Student: An aspartate on a loop of our target, a bacterial toxin, meets an arginine from each chain of the starting antibody Fv. How should I read mutations around this site?
Target sequence: MITYSWNKEKNLLLKKTRDISFEKIVMHIESGDLIDIIQHLNDKKYVNQKILIIDVNNYVYTVPCVINNNEWFFKTIMPNRQFIKKYLGDKNETR
Starting Fv: VH: EVQLVQSGAEVKKPGESLKISCKGSGYSSTFGSIGWVRQMPGKGLEWMGIIFPFIGYTRYSPSFQGQVTISADKSITTAYLQWSSLKASDTAMYYCARRERRYGEPESILWGQGTLVTVSS VL: DIVMTQTPLSSPVTLGQPASISCRSSQSLVTFGGRNFLSWLQQRPGQPPRLLIYEASNRASGVPDRFSGSGAGTDFTLKISRVEAEDVGVYYCMQFLYLLITFGGGTKVEIK

Tutor: As predictions: every structure and binding effect here is computed, not measured. Each step is compared with the baseline, the best design so far. Numbering runs sequentially along each chain, not by an antibody scheme.

Student: Any binding penalty from heavy-chain R101Y?

Tutor: Yes, a large predicted penalty. In CDR-H3, Arg101 forms salt bridges with target Asp33, your aspartate, and Asp55, and rests against Leu88. The tyrosine variant cannot be placed reliably. Lost charge pairing may contribute, but that is only an inference.

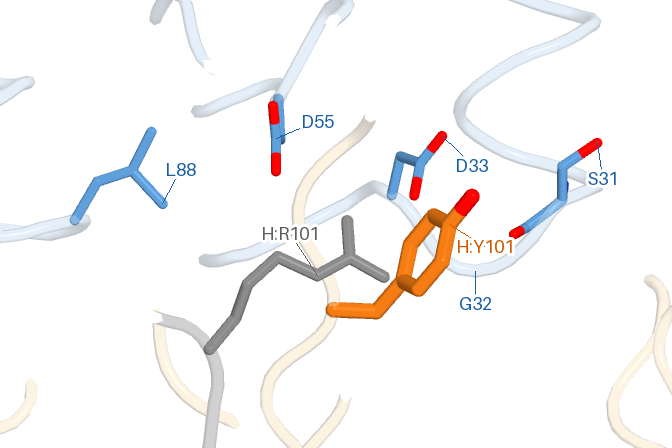
Heavy-chain R101Y laid onto the earlier pose, with the old side chain gray, the new one orange, and target residues including Asp33, Asp55 and Leu88 blue. The close-ups each come from a single predicted structure, whose polar contacts are dashed; the description keeps to bonds found in a majority of the models.

Student: Claim: the heavy-chain F31Y variant binds better than the baseline. Agree or disagree?

Tutor: Disagree; it's predicted to be about equal. This CDR-H1 ring still lies against target Tyr87, and tyrosine adds packing and a hydrogen bond with Lys86. That bond may merely replace one with water. Phenylalanine stays.

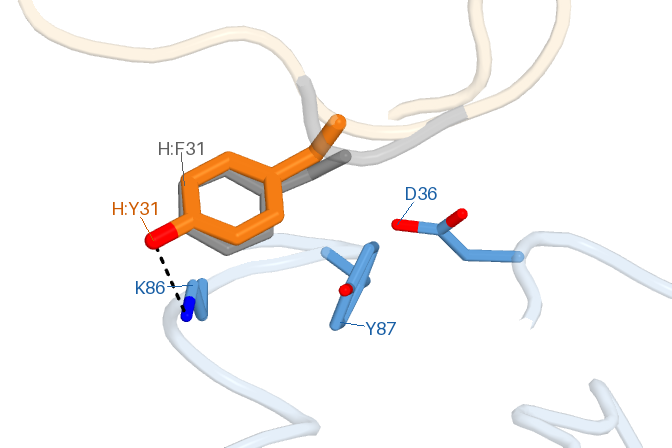
Heavy-chain F31Y with target Lys86 and Tyr87.

Student: Tell me if heavy-chain I55V with Y103R compromises binding.

Tutor: It doesn't; the pair strengthens predicted binding and joins the baseline. In CDR-H2, Val55 keeps isoleucine's contacts with target Ile37, Ile38 and Lys50 and adds Gln39. In CDR-H3, Arg103 keeps tyrosine's contacts with target Asn58, Leu88 and Lys91, including the backbone hydrogen bond to Leu88, and also reaches Ile84. Either could improve the fit, so neither gets sole credit.

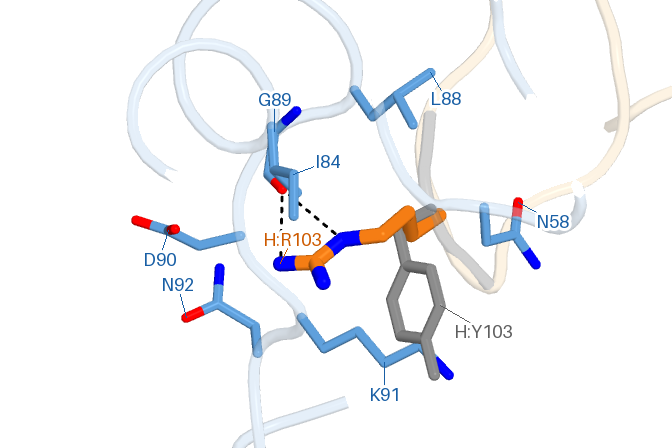
Heavy-chain Y103R with target Asn58, Ile84, Leu88 and Lys91.

Student: How would you describe the impact of heavy-chain S33V with F52V?

Tutor: Strongly negative, the prediction says. Phe52 in CDR-H2 covers target Leu34, Asp36 and Ile37, while Ser33 in CDR-H1 only grazes Ile35. Neither valine holds a lasting contact, and the antibody shifts. Losing the broad ring is a plausible cause, though the pair doesn't isolate it.

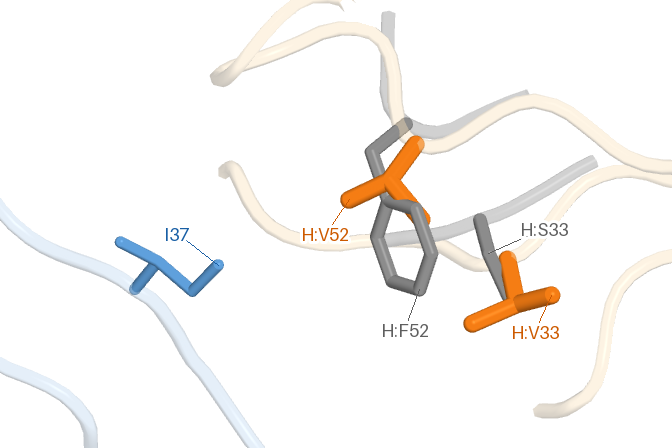
Heavy-chain S33V and F52V near target Ile37, with the old binder laid onto the new pose.

Student: Any penalty from heavy-chain R99L?

Tutor: Yes, a severe computed one. Arg99 in CDR-H3 hydrogen-bonds to the backbone of target Gly32. Leucine's shorter, nonpolar side chain cannot do that; it loses steady contact and the pose moves, suggesting that the arginine helps position the antibody.

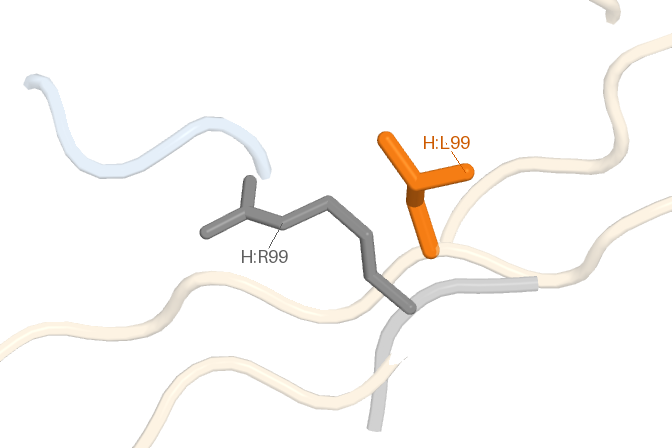
Heavy-chain R99L, with the old binder laid onto the new pose.

Student: Suppose I claim heavy-chain G104R beats the baseline. Do you agree?

Tutor: No, modelled binding is about equal. This CDR-H3 glycine brushes target Lys91, and arginine merely brushes Glu93 without forming a salt bridge. An opposite charge nearby apparently isn't enough, and glycine stays.

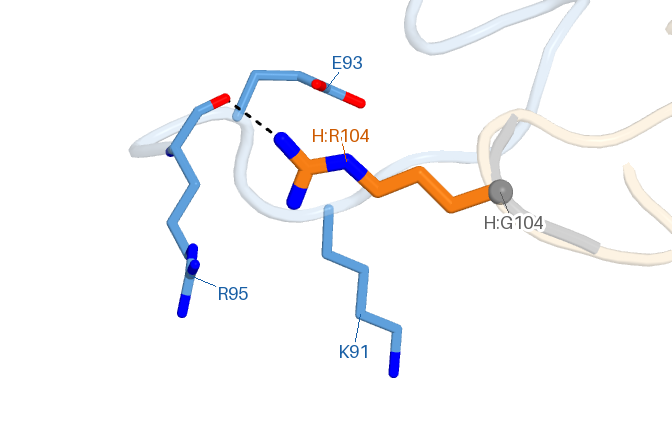
Heavy-chain G104R with target Lys91, Glu93 and Arg95.

Student: Tell me if heavy-chain T30Q with G32K compromises binding.

Tutor: Yes, predicted binding is compromised. In CDR-H1, Thr30 touches target Lys86 and Tyr87, whereas glutamine keeps only Lys86. Lys32 presses on target Ile35, which glycine only skimmed, and light-chain Thr31 loses its hydrogen bond to target Ser31. Added bulk at either position may disturb the fit.

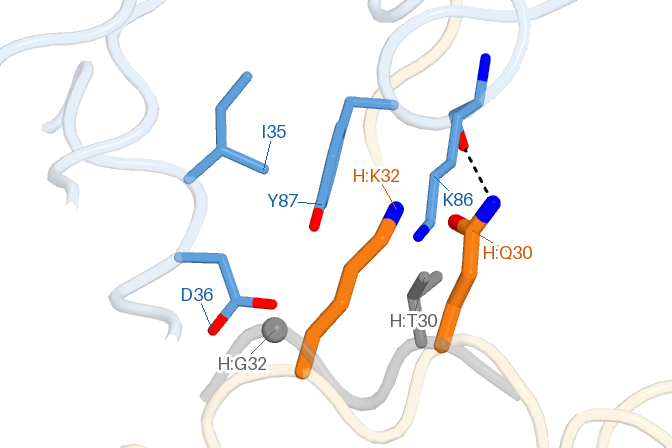
Heavy-chain T30Q and G32K with target Ile35, Asp36, Lys86 and Tyr87.

Student: What is the impact of heavy-chain G32R with F52V?

Tutor: Very negative, by prediction. No trustworthy pose emerges, so there are no new contacts to interpret. Both variants containing F52V fare badly, which casts suspicion on losing the ring over target Leu34 and Ile37, but replacing a tiny glycine with arginine could also hurt.

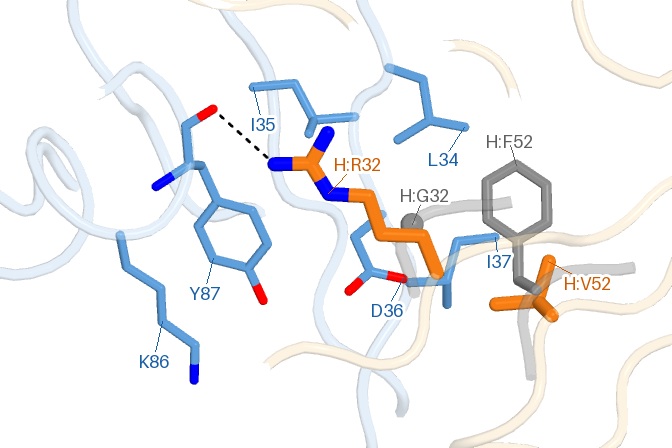
Heavy-chain G32R and F52V with target Leu34, Ile35, Asp36 and Ile37.

Student: Any binding penalty from heavy-chain F54S?

Tutor: None; it's a predicted bonus, and we carry it forward. This CDR-H2 position touches target Ile38 with either side chain. Heavy-chain Tyr57 switches a hydrogen bond from target Asn70 to Trp72, and heavy-chain Arg102 gains contact with target Leu88. Perhaps the smaller residue lets the loops settle better.

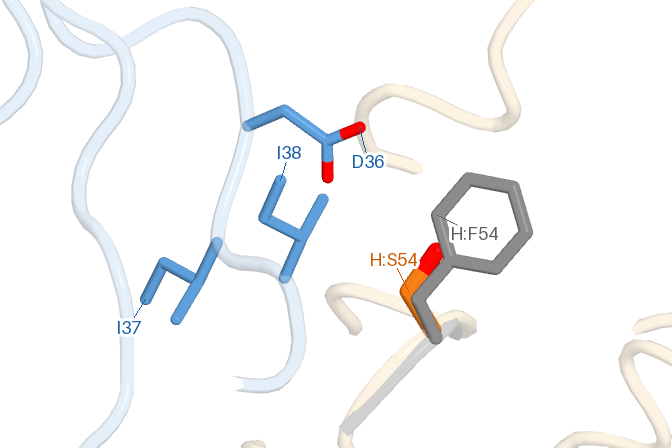
Heavy-chain F54S with target Asp36, Ile37 and Ile38.

Student: Claim: heavy-chain E105Q with light-chain F37R makes a better binder. Agree or disagree?

Tutor: Agree, it's expected to bind better, and both enter the baseline. In CDR-H3, Gln105 hydrogen-bonds to the backbone of target Glu93, where glutamate had no stable partner. In CDR-L1, Arg37 keeps phenylalanine's contact with target Ser31, bonds to its backbone, and forms a salt bridge with Asp33, while light-chain Arg35 loses its own. Both mutations plausibly suit these acidic surroundings, but their shares can't be separated.

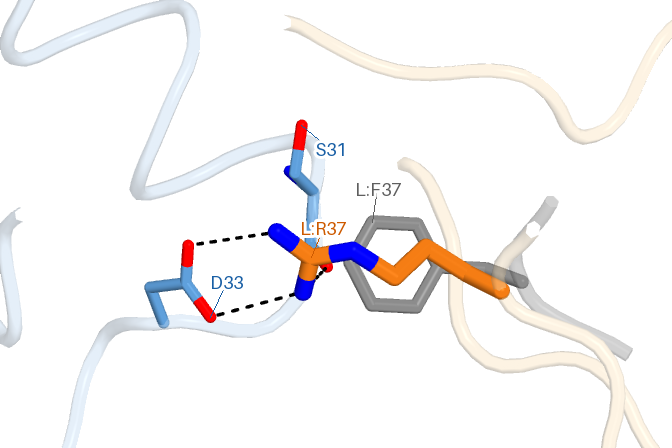
Light-chain F37R with target Ser31 and Asp33.

Student: Does heavy-chain F52Y compromise binding?

Tutor: No, computed binding is intact, though no better, so phenylalanine stays. Tyrosine covers the same target residues, Leu34, Asp36 and Ile37. The ring seems to be what counts, with the hydroxyl adding little.

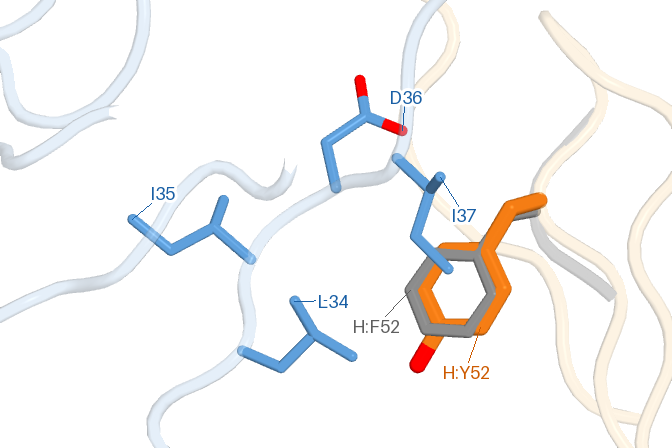
Heavy-chain F52Y with target Leu34, Asp36 and Ile37.

Student: How would you describe the impact of heavy-chain V55Y?

Tutor: Sharply negative in the prediction. Tyrosine gains a backbone hydrogen bond with target Ile37 and still touches Lys50, but gives up Ile38 and Gln39. Isoleucine and valine both reach Ile38, so a compact, branched side chain probably fits this strand better than a long ring.

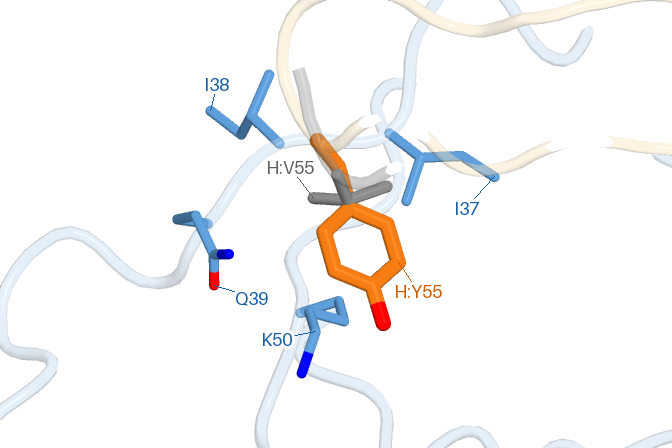
Heavy-chain V55Y with target Ile37, Ile38, Gln39 and Lys50.

Student: Any penalty from light-chain Y98H?

Tutor: None predicted, and no bonus either, so tyrosine remains. This CDR-L3 position trades packing against target Glu30 for an extra hydrogen bond to it. The bond between their backbones survives, which may explain the tolerance.

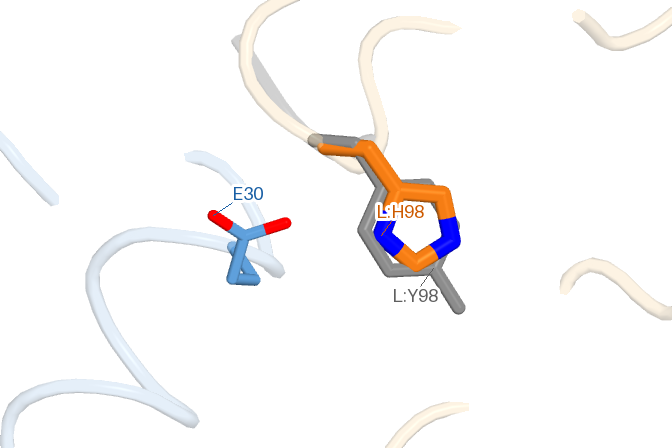
Light-chain Y98H with target Glu30.

Student: Claim: heavy-chain G32A with light-chain L99R improves on the baseline. Agree?

Tutor: Disagree; it's modelled to bind worse. Leu99 in CDR-L3 sits against target Ile29, whereas arginine only grazes Ile2, Tyr4 and Ile29. Heavy-chain Ala32 makes firmer contact with target Asp36 than glycine did. A charge may suit the greasy patch poorly, or alanine's methyl may crowd its neighbours.

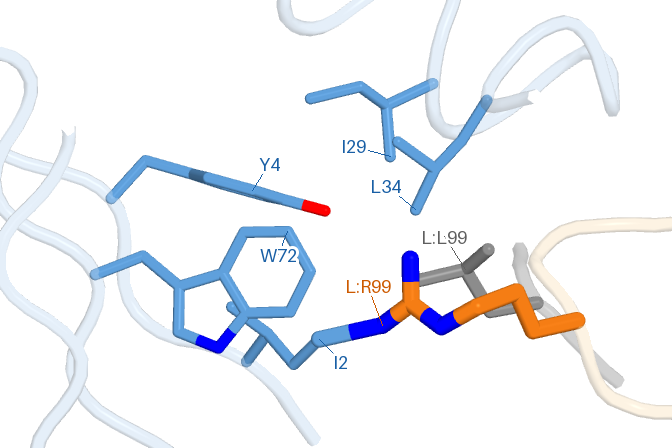
Light-chain L99R with target Ile2, Tyr4, Ile29 and Leu34.

Student: Tell me if heavy-chain T30I with R101W compromises binding.

Tutor: No, expected binding is about the same, and the baseline stands. Trp101 gives up the salt bridges but lies against target Asp33, Ile35 and Asp55, hydrogen-bonding to the last. Heavy-chain Ile30 lets go of target Lys86 and Tyr87, and heavy-chain Phe31 takes them over. So charge at position 101 isn't indispensable here. Tryptophan may compensate in a way tyrosine couldn't, although the surrounding sequence differs too.

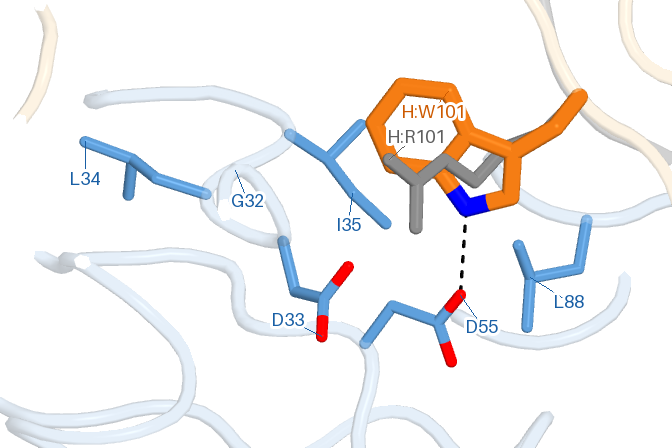
Heavy-chain R101W with target Asp33, Ile35 and Asp55.

Student: And the impact of heavy-chain E107S with light-chain F32Y?

Tutor: Negligible, by prediction, so neither is kept. Position 107 in CDR-H3 has no persistent target contact either way. In CDR-L1, Tyr32 keeps phenylalanine's contact with target Met27 and loses Lys24, apparently at little net cost.

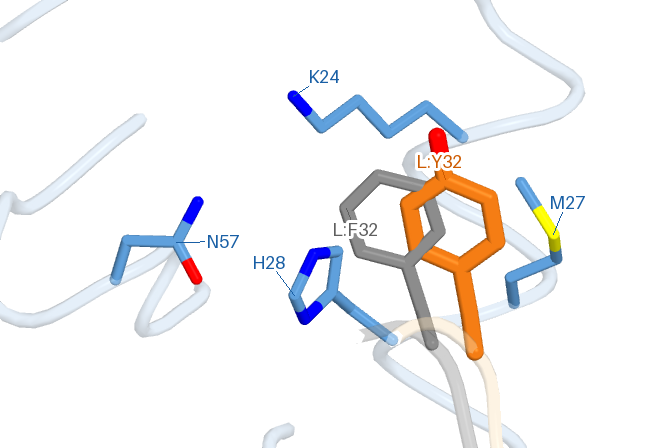
Light-chain F32Y with target Lys24 and Met27.

Student: Which design comes out best overall?

Tutor: The one with heavy-chain F54S, I55V, Y103R and E105Q plus light-chain F37R. It is predicted to bind far better than the start, with a confidently modelled interface.
Final Fv: VH: EVQLVQSGAEVKKPGESLKISCKGSGYSSTFGSIGWVRQMPGKGLEWMGIIFPSVGYTRYSPSFQGQVTISADKSITTAYLQWSSLKASDTAMYYCARRERRRGQPESILWGQGTLVTVSS VL: DIVMTQTPLSSPVTLGQPASISCRSSQSLVTFGGRNRLSWLQQRPGQPPRLLIYEASNRASGVPDRFSGSGAGTDFTLKISRVEAEDVGVYYCMQFLYLLITFGGGTKVEIK

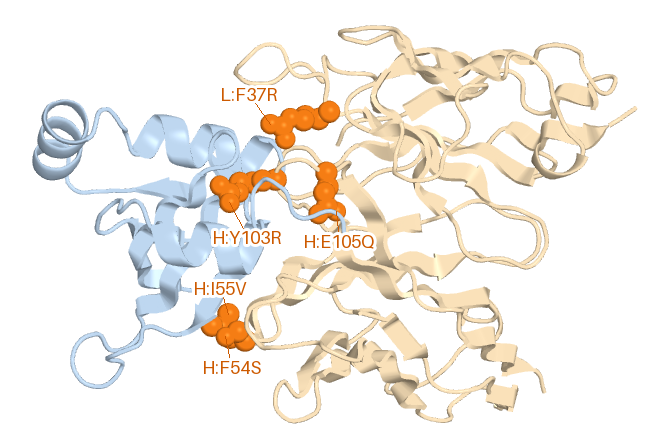
The final complex, with the target pale blue, the binder pale orange, and side chains that differ from the start as orange spheres.

Student: So what does this target want from a binder?

Tutor: Around target Ser31, Gly32 and Asp33, the predictions favor hydrogen-bond donors: arginines at heavy-chain 99 and 101 and light-chain 37. Tryptophan at 101 is tolerated alongside T30I.

Along target Leu34 to Gln39, they favor a heavy chain with an aromatic ring at 52, a small serine at 54 and a compact, branched residue at 55, with Tyr57 reaching target Trp72. Heavy-chain Arg103 and Gln105, each introduced in a pair, hold target Leu88 and Glu93. Light-chain Leu99 covers target Ile29, while light-chain 98 bonds through its backbone to target Glu30 with either ring tried.

They disfavor leucine at heavy-chain 99 and tyrosine at 55 or 101. On paired evidence only, they also discourage shrinking heavy-chain Phe52, enlarging heavy-chain Gly32 or putting arginine at light-chain 99.